# Side-chain replacements in a minibinder against Cas2

The target was the CRISPR-associated endoribonuclease Cas2 from a Deltaproteobacteria bacterium: MEELKTFVFYDIPSDRIRNKVGSICKDYGLERIQFSGFAGSLNRNMREQFFLQLEALIGDHEAKVLILPVCEKDYMQRREIMNIGGEAEELDSPQRHRG

The starting design was an 81-residue minibinder: QYLRSLSPAQARRAIRALRRALRNGDDREADELAAALQNFVEENLEEAEEGGDVEVRVLIREANEAIRLFMRVMRRRRAQQ

A model of the two together, with the target as the first chain:
């Protein structure tokens, strides 16, 4: 069964639901790419199971969720802008002398 | 993956830094700190729910409070654009 790079983005105000969604993403082997964004390789069965699990967890809570599988050709054409102007600024601590 | 796991001491400092970044309007730093704190909460959630270290439970509560502030600020700024 073919695995596709799958992106997951969400906007969930409830701490409890948002925290559990993030944990579920990690359980499926997805890696965080931003505050409420994850990506990783999932096959079709895993994507269906993941969706059903999120749907059951979220119920009627306020939520926006996008699960986007991307074919290999389109994924290979992805482009990223990462303003990494802070390697020295990140000194292995989130807290700088002033923060 | 762009984020490192935070120790409890790093999480405490990140909470303060996030609040400062929000006051200063440093949205990029706030995004990075919020992501790191959300990751810290997720990595420690199960242990905390099982009655884990008191310091970690307090940090999770404080991190969630800072994250909610972050979310409100970012939503308000987006609505003003």
């Amino acid at each position: 069964m073919e695995e596709l790079k799958t992106f997951v983005f969400y906007d969930i105000p409830s701490d409890r639901i948002r925290n559990k969604v993030g944990s579920i993403c990690k359980d499926y082997g997805l890696e965080r790419i931003q505050f409420s964004g994850f990506a990783g390789s999932l096959n079709r069965n895993m994507r269906e199971q993941f969706f059903l699990q999120l749907e059951a967890l979220i119920g009627d809570h306020e939520a926006k969720v996008l699960i986007l599988p991307v074919c290999e050709k389109d994924y290979m054409q992805r482009r990223e802008i990462m303003n990494i102007g802070g390697e020295a600024e990140e000194l292995d601590s989130p807290q700088r002398h002033r923060g | 993956q762009y984020l490192r796991s935070l120790s409890p001491a790093q999480a405490r400092r990140a909470i303060r830094a996030l609040r400062r970044a929000l006051r200063n309007g440093d949205d990029r730093e706030a995004d990075e700190l919020a992501a790191a704190l959300q990751n810290f909460v997720e990595e420690n959630l199960e242990e905390a729910e099982e009655g884990g270290d008191v310091e970690v439970r307090v940090l999770i509560r404080e991190a969630n409070e800072a994250i909610r502030l972050f979310m409100r600020v970012m939503r308000r700024r987006r609505a003003q654009q």

The site on the target combined a helical face (Asp15, Arg18, Asn19, Lys26), strand residues such as Asp11 and Arg32, and loops carrying Phe35, Met82 and Ile84. The binder met it mainly through its second and third helices. All structures and binding effects here were computed rather than measured, and could be mistaken.

## Arg20His and Glu42Asn

This mutant's predicted engagement with the target faded sharply. In the starting design, binder Glu42 lay against target Gly22 and formed salt bridges with Lys26 and Arg32, while binder Arg20 only grazed target Gln95. The mutant could not be placed reliably. Losing the acid was the likelier cause, though the replacements were not separated.

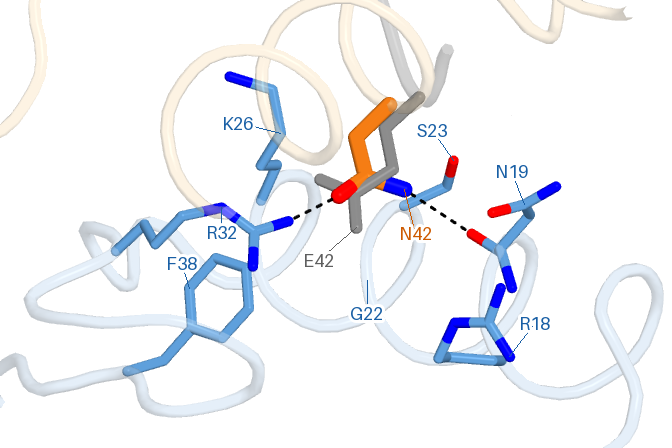
Glu42Asn near target Gly22, Lys26 and Arg32, with the old side chain gray, the new one orange and target residues blue. The close-ups each come from a single predicted structure, whose polar contacts are dashed; some don't hold up in repeat predictions, and the text doesn't count them.

## Arg13Ala and Glu42Ser

This mutant probably bound far worse than the starting design. Binder Arg13 had made no lasting target contact, so suspicion again fell on position 42, where serine was short and uncharged. No dependable complex emerged to check that inference.

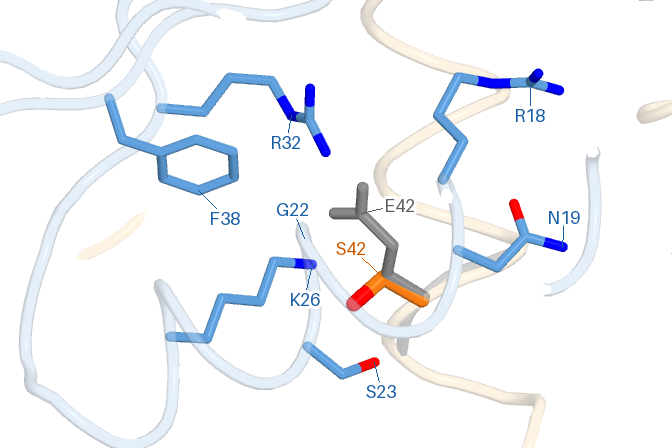
Glu42Ser, laid onto the earlier design's pose, near target Lys26 and Arg32.

## Leu3Asn

Leu3Asn was predicted to bind better and became the running best. Leu3, in the binder's N-terminal loop, had rested on target Arg32. Asparagine touched both Glu31 and Arg32 of the target and hydrogen-bonded to the Arg32 backbone, while binder Tyr2 and Leu45 gained contacts with target Gln34 and Lys20, respectively. Removing a hydrophobic side chain from this charged patch may have helped.

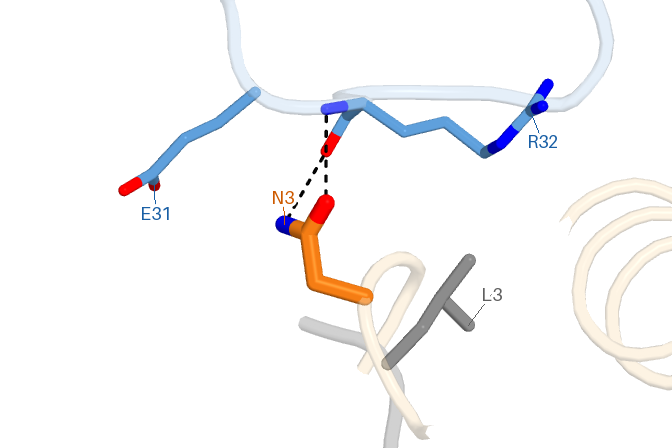
Leu3Asn beside target Glu31 and Arg32.

## Asp31Tyr and Val41Ala

In the predictions, this pair appeared to boost binding, and both replacements joined Asn3 in the running best. Binder position 31 went from brushing target Phe35 to having no stable contact, and Ala41 scarcely reached target Asn19, against which valine had sat.

Meanwhile, binder Gln38 traded hydrogen bonds with target Arg18 and Asn19 for bonds with Arg32 and Ser36. That rearrangement may have supplied the gain, but neither replacement could be credited alone.

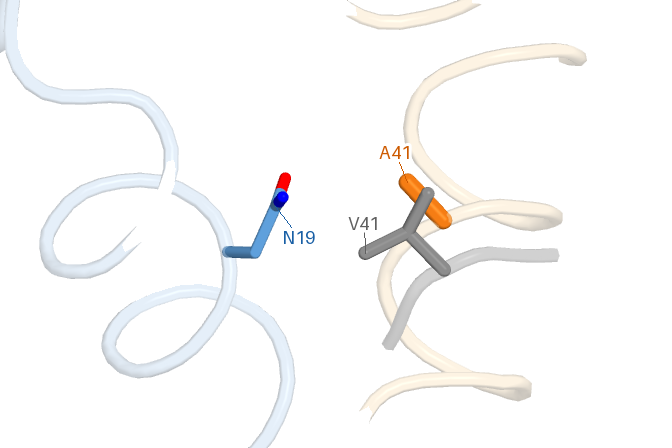
Val41Ala beside target Asn19.

## Tyr2Glu and Asn64Trp

With these replacements, predicted binding went down steeply. Binder Tyr2 had lain along target Arg32, Ile33 and Gln34, and glutamate kept none of those contacts. On the binder's third helix, Asn64 had touched target Asp15 and hydrogen-bonded to Asn19. Tryptophan touched both, along with Arg16, but lost the bond. The binder shifted and its Gln38 left target Arg32. Either replacement could have contributed.

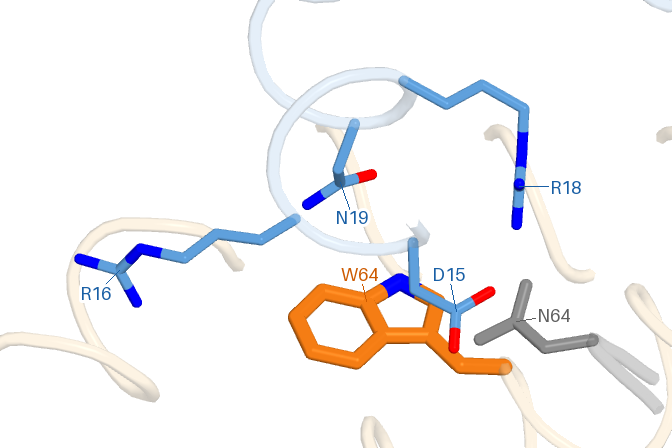
Asn64Trp among target Asp15, Arg16 and Asn19.

## Glu42Leu and Met71Gln

This mutant's engagement with the target likely weakened greatly, and its position in the complex was uncertain. Leucine could not reproduce the salt bridges of binder Glu42, and polar glutamine replaced binder Met71, which had nestled against target Arg18 and Phe35. A charged and a nonpolar interaction were thus altered together.

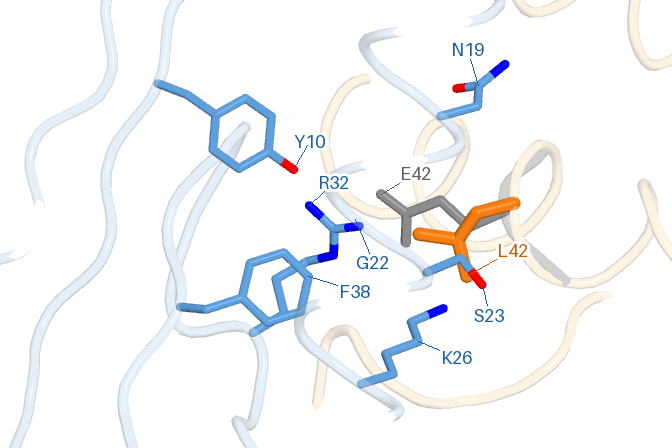
Glu42Leu, laid onto the earlier design's pose, near target Lys26 and Arg32.

## Glu42Leu

The single mutant probably bound far worse than the running best. Leucine still touched target Gly22 and Lys26, but the salt bridges to Lys26 and Arg32 were gone, and binder Asn39 moved its hydrogen bond from the lysine to the arginine. Filling the space evidently did not substitute for a negative charge. This replacement was enough for a large loss without Met71Gln.

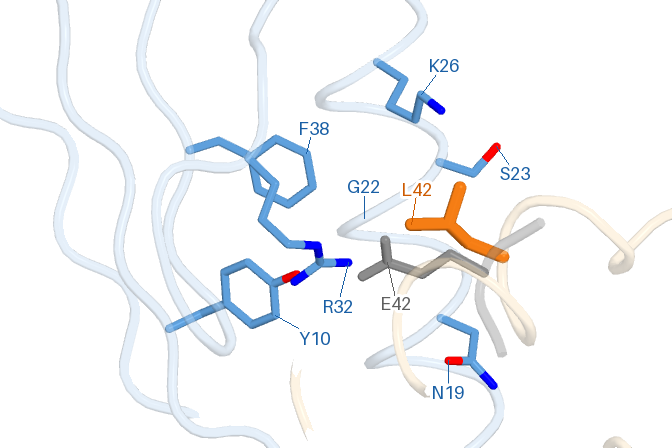
Glu42Leu among target Gly22, Lys26 and Arg32.

## Arg28Asn and Glu29Ala

Set against the running best, this mutant was predicted to be about equivalent and was not kept. Binder Arg28 had hydrogen-bonded to the backbone of target Asn83, whereas asparagine simply rested on Asn83 and Ile84. Binder position 29, previously free, now touched target Gly85 and Glu87, and binder Arg20 gained a salt bridge to Glu87. This target loop seemed to accept different arrangements with little net effect.

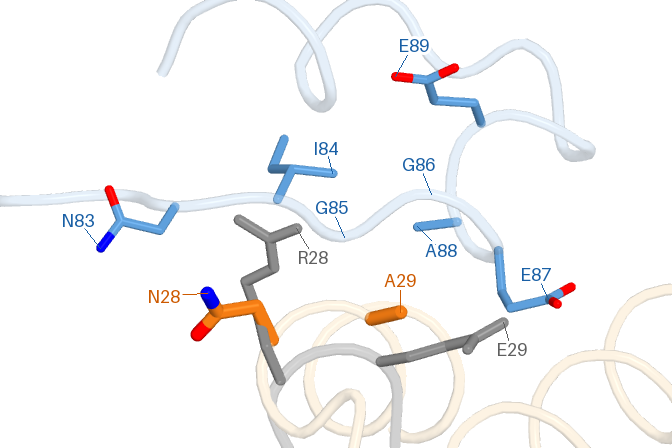
Arg28Asn and Glu29Ala beside the target stretch from Asn83 to Glu89.

## Asn64Trp

On its own, Asn64Trp appeared to compromise modelled binding. The indole again met target Asp15, Arg16 and Asn19 without the hydrogen bond. The binder shifted, and its Gln38 lost the bond to target Arg32, suggesting that the bulky ring disturbed the fit. The loss was smaller than with Tyr2Glu included, implying that binder Tyr2 also mattered.

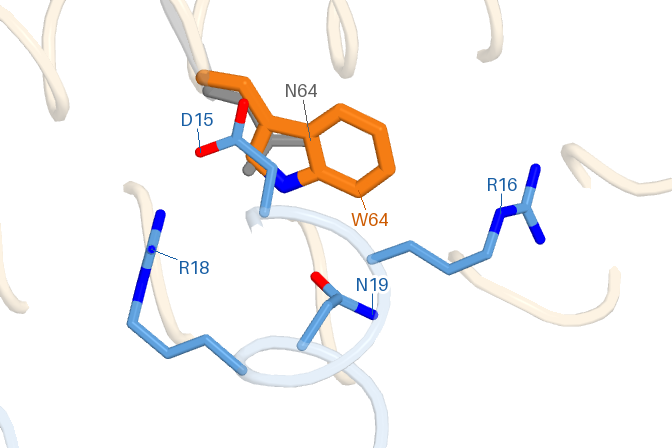
Asn64Trp near target Asp15, Arg16 and Asn19, with the old binder laid onto the new pose.

## Glu42Asp and Phe70Tyr

Predicted binding fell a long way with this pair. Aspartate, one methylene shorter than glutamate, kept the salt bridge to target Arg32 but not the one to Lys26. Binder Phe70 had leaned on target Phe35, a contact that tyrosine failed to hold. The binder shifted and its Gln38 lost bonds to target Arg32 and the Ser36 backbone. Both shorter reach and lost aromatic contact were plausible costs.

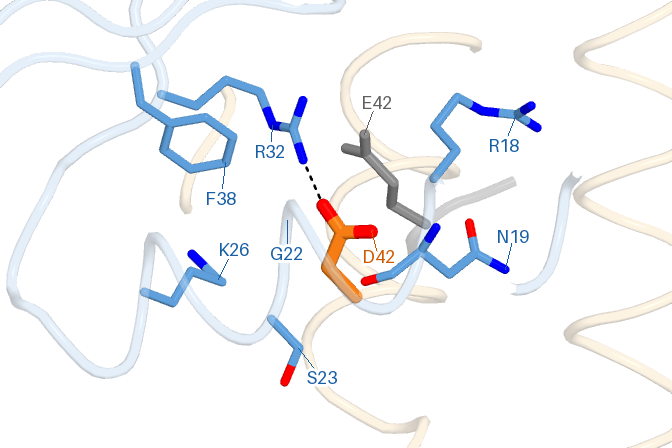
Glu42Asp near target Lys26 and Arg32.

## Gln1Ile and Arg68Tyr

This mutant's engagement with the target likely faded. Binder position 1 had no persistent contact in either form. Binder Arg68, however, had formed a salt bridge with target Asp15, and neutral tyrosine settled against Pro13 instead. The lost charge pair was the more plausible explanation, though it was not isolated.

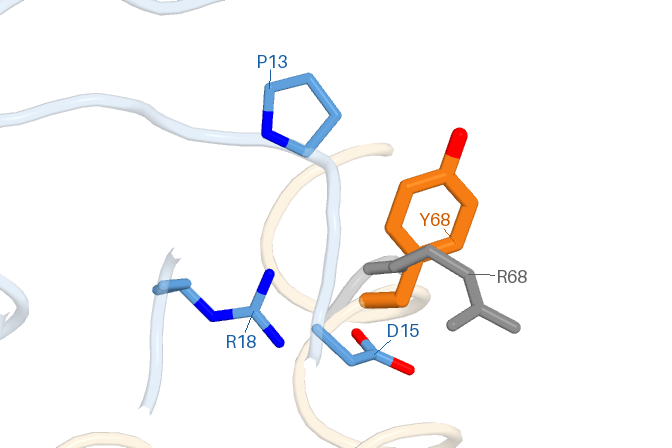
Arg68Tyr near target Pro13 and Asp15.

## Glu32Asp and Glu49Asp

This mutant probably bound about equally well, and the running best stayed. Shortening the acids removed binder Glu32's faint contact with target Asn83 and Ile84, and binder Glu49's salt bridge with target Arg16. Binder Tyr31 gained contact with target Gln34 and Phe35. Either that compensated or the lost contacts had mattered little.

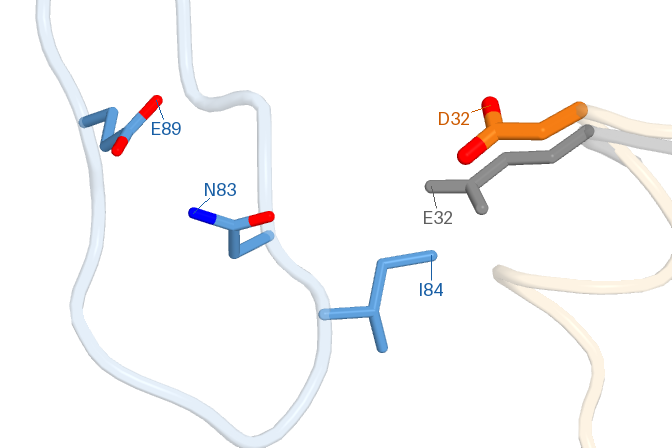
Glu32Asp near target Asn83 and Ile84.

## Glu29Arg and Glu42Asp

Compared with the running best, this mutant was predicted to be worse. Binder Arg29 gained a salt bridge to target Glu90, but Asp42 again bridged only to target Arg32, and binder Gln38 lost its bonds to Arg32 and Ser36. The new peripheral charge pair apparently could not make up for these central losses.

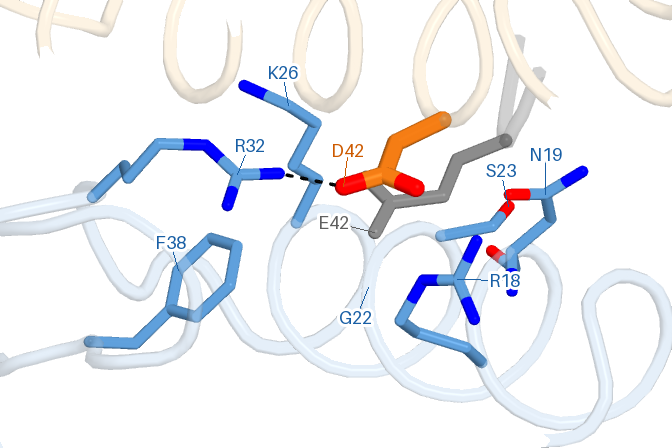
Glu42Asp among target Gly22, Lys26 and Arg32.

## Asn3Gly

Asn3Gly appeared neutral for predicted binding, and asparagine was retained. By then, binder Asn3 only skimmed target Glu31 and Arg32. Glycine lost even that, while binder Glu43 gained a salt bridge to target Lys26. The earlier benefit may therefore have owed more to removing leucine than to asparagine's hydrogen bond.

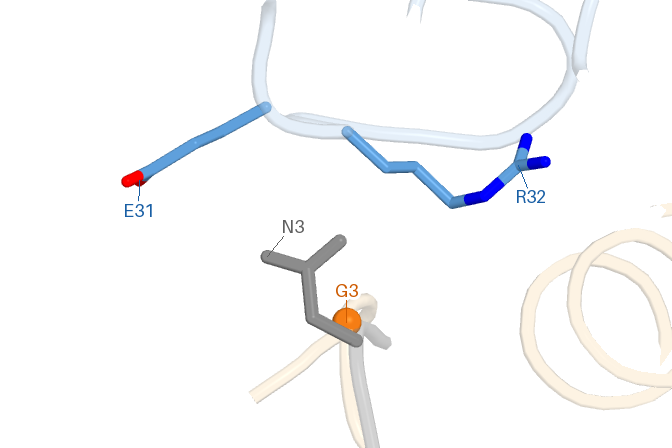
Asn3Gly beside target Glu31 and Arg32.

## Asp27Tyr and Glu32Tyr

With this pair, predicted binding went up, and the mutant became the running best. Binder Asp27 had been clear of the target, and Glu32 nearly so. Now Tyr27 rested on target Ile84 and Tyr32 on Met82. The binder shifted, letting its Tyr31 contact target Met82 and Phe35 and hydrogen-bond to the Phe35 backbone.

Binder Arg28 and Ala35 lost contacts with target Asn83 and Phe35, respectively. Covering nonpolar side chains with aromatic rings probably outweighed this, although each tyrosine's share was unknown.

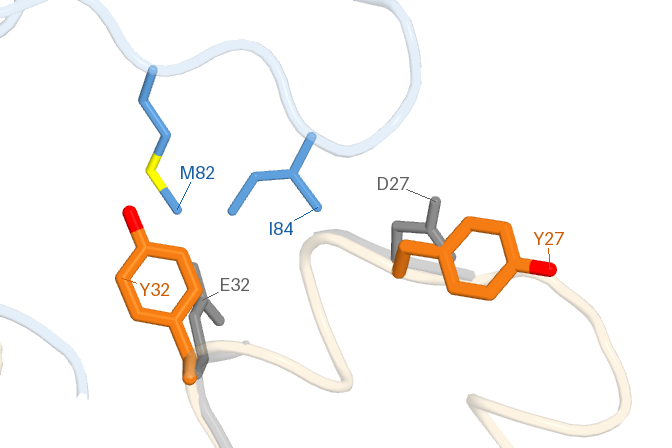
Asp27Tyr and Glu32Tyr near target Met82 and Ile84, with the old binder laid onto the new pose.

## Gln38Arg and Arg68Ala

This mutant's expected engagement with the target dropped sharply, and no trustworthy complex was obtained. Binder Gln38 had touched target Phe35 and hydrogen-bonded to Arg32 and Ser36. Arginine would bring a longer, positive side chain beside target Arg32, while Ala68 could not pair with target Asp15. Either might have been responsible.

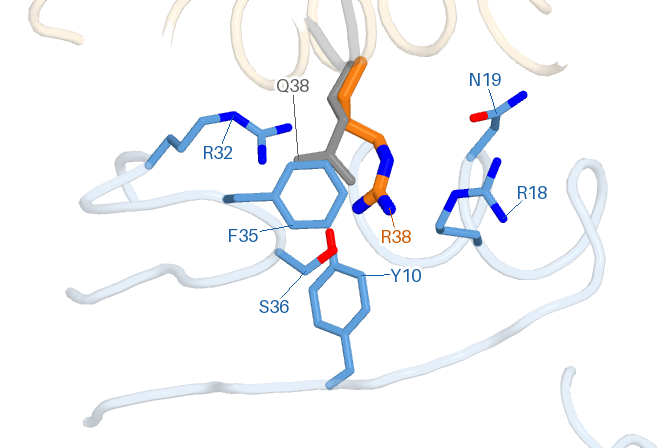
Gln38Arg, laid onto the earlier design's pose, near target Arg32, Phe35 and Ser36.

## Asn64Tyr

This mutant probably bound far worse than the running best. Tyrosine preserved both the contact with target Asp15 and a hydrogen bond to Asn19, so local contacts did not explain the loss. Binder Gln38, however, lost its bonds to target Arg32 and Ser36. As with tryptophan, a large ring here seemed to unsettle the interface elsewhere.

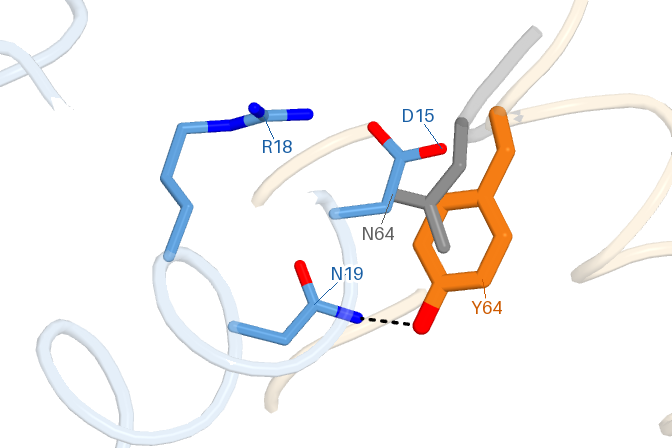
Asn64Tyr near target Asp15 and Asn19.

## The overall best design

The best design carried Leu3Asn, Asp27Tyr, Asp31Tyr, Glu32Tyr and Val41Ala. It was predicted to bind far better than the starting design, with a confidently modelled interface.

Its sequence was: QYNRSLSPAQARRAIRALRRALRNGDYREAYYLAAALQNFAEENLEEAEEGGDVEVRVLIREANEAIRLFMRVMRRRRAQQ

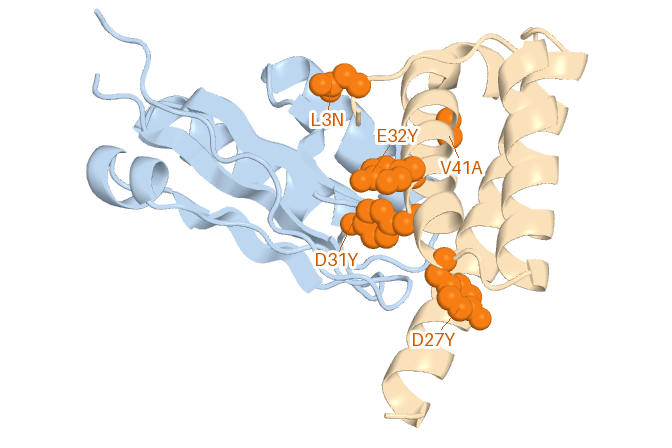
The whole final complex, with the target pale blue, the binder pale orange and the side chains that differ from the start as orange spheres.

## What the predictions favored

The predictions favored glutamate at binder position 42, with the charge and reach to pair with both target Lys26 and Arg32. Every mutant carrying a neutral or shorter residue there fared worse. Nearby, binder Gln38 bonded to target Arg32 and Ser36, and disruption of those bonds accompanied several losses. Position 64 favored compact asparagine over tryptophan or tyrosine. Paired replacements also suggested keeping binder Arg68 opposite target Asp15, and binder Tyr2 along the target strand.

The target's nonpolar residues favored aromatic and hydrophobic partners. Binder Ala34, Ile67, Phe70 and Met71 surrounded target Phe35, though none was tested alone, and tyrosines at 27, 31 and 32 extended that cover to Met82 and Ile84. Binder position 3 accepted asparagine or glycine, and changes at 28, 29 and 49 were tolerated in some pairs. The main things to avoid, by these predictions, were altering Glu42, placing a large ring at 64, and trading central contacts for peripheral ones.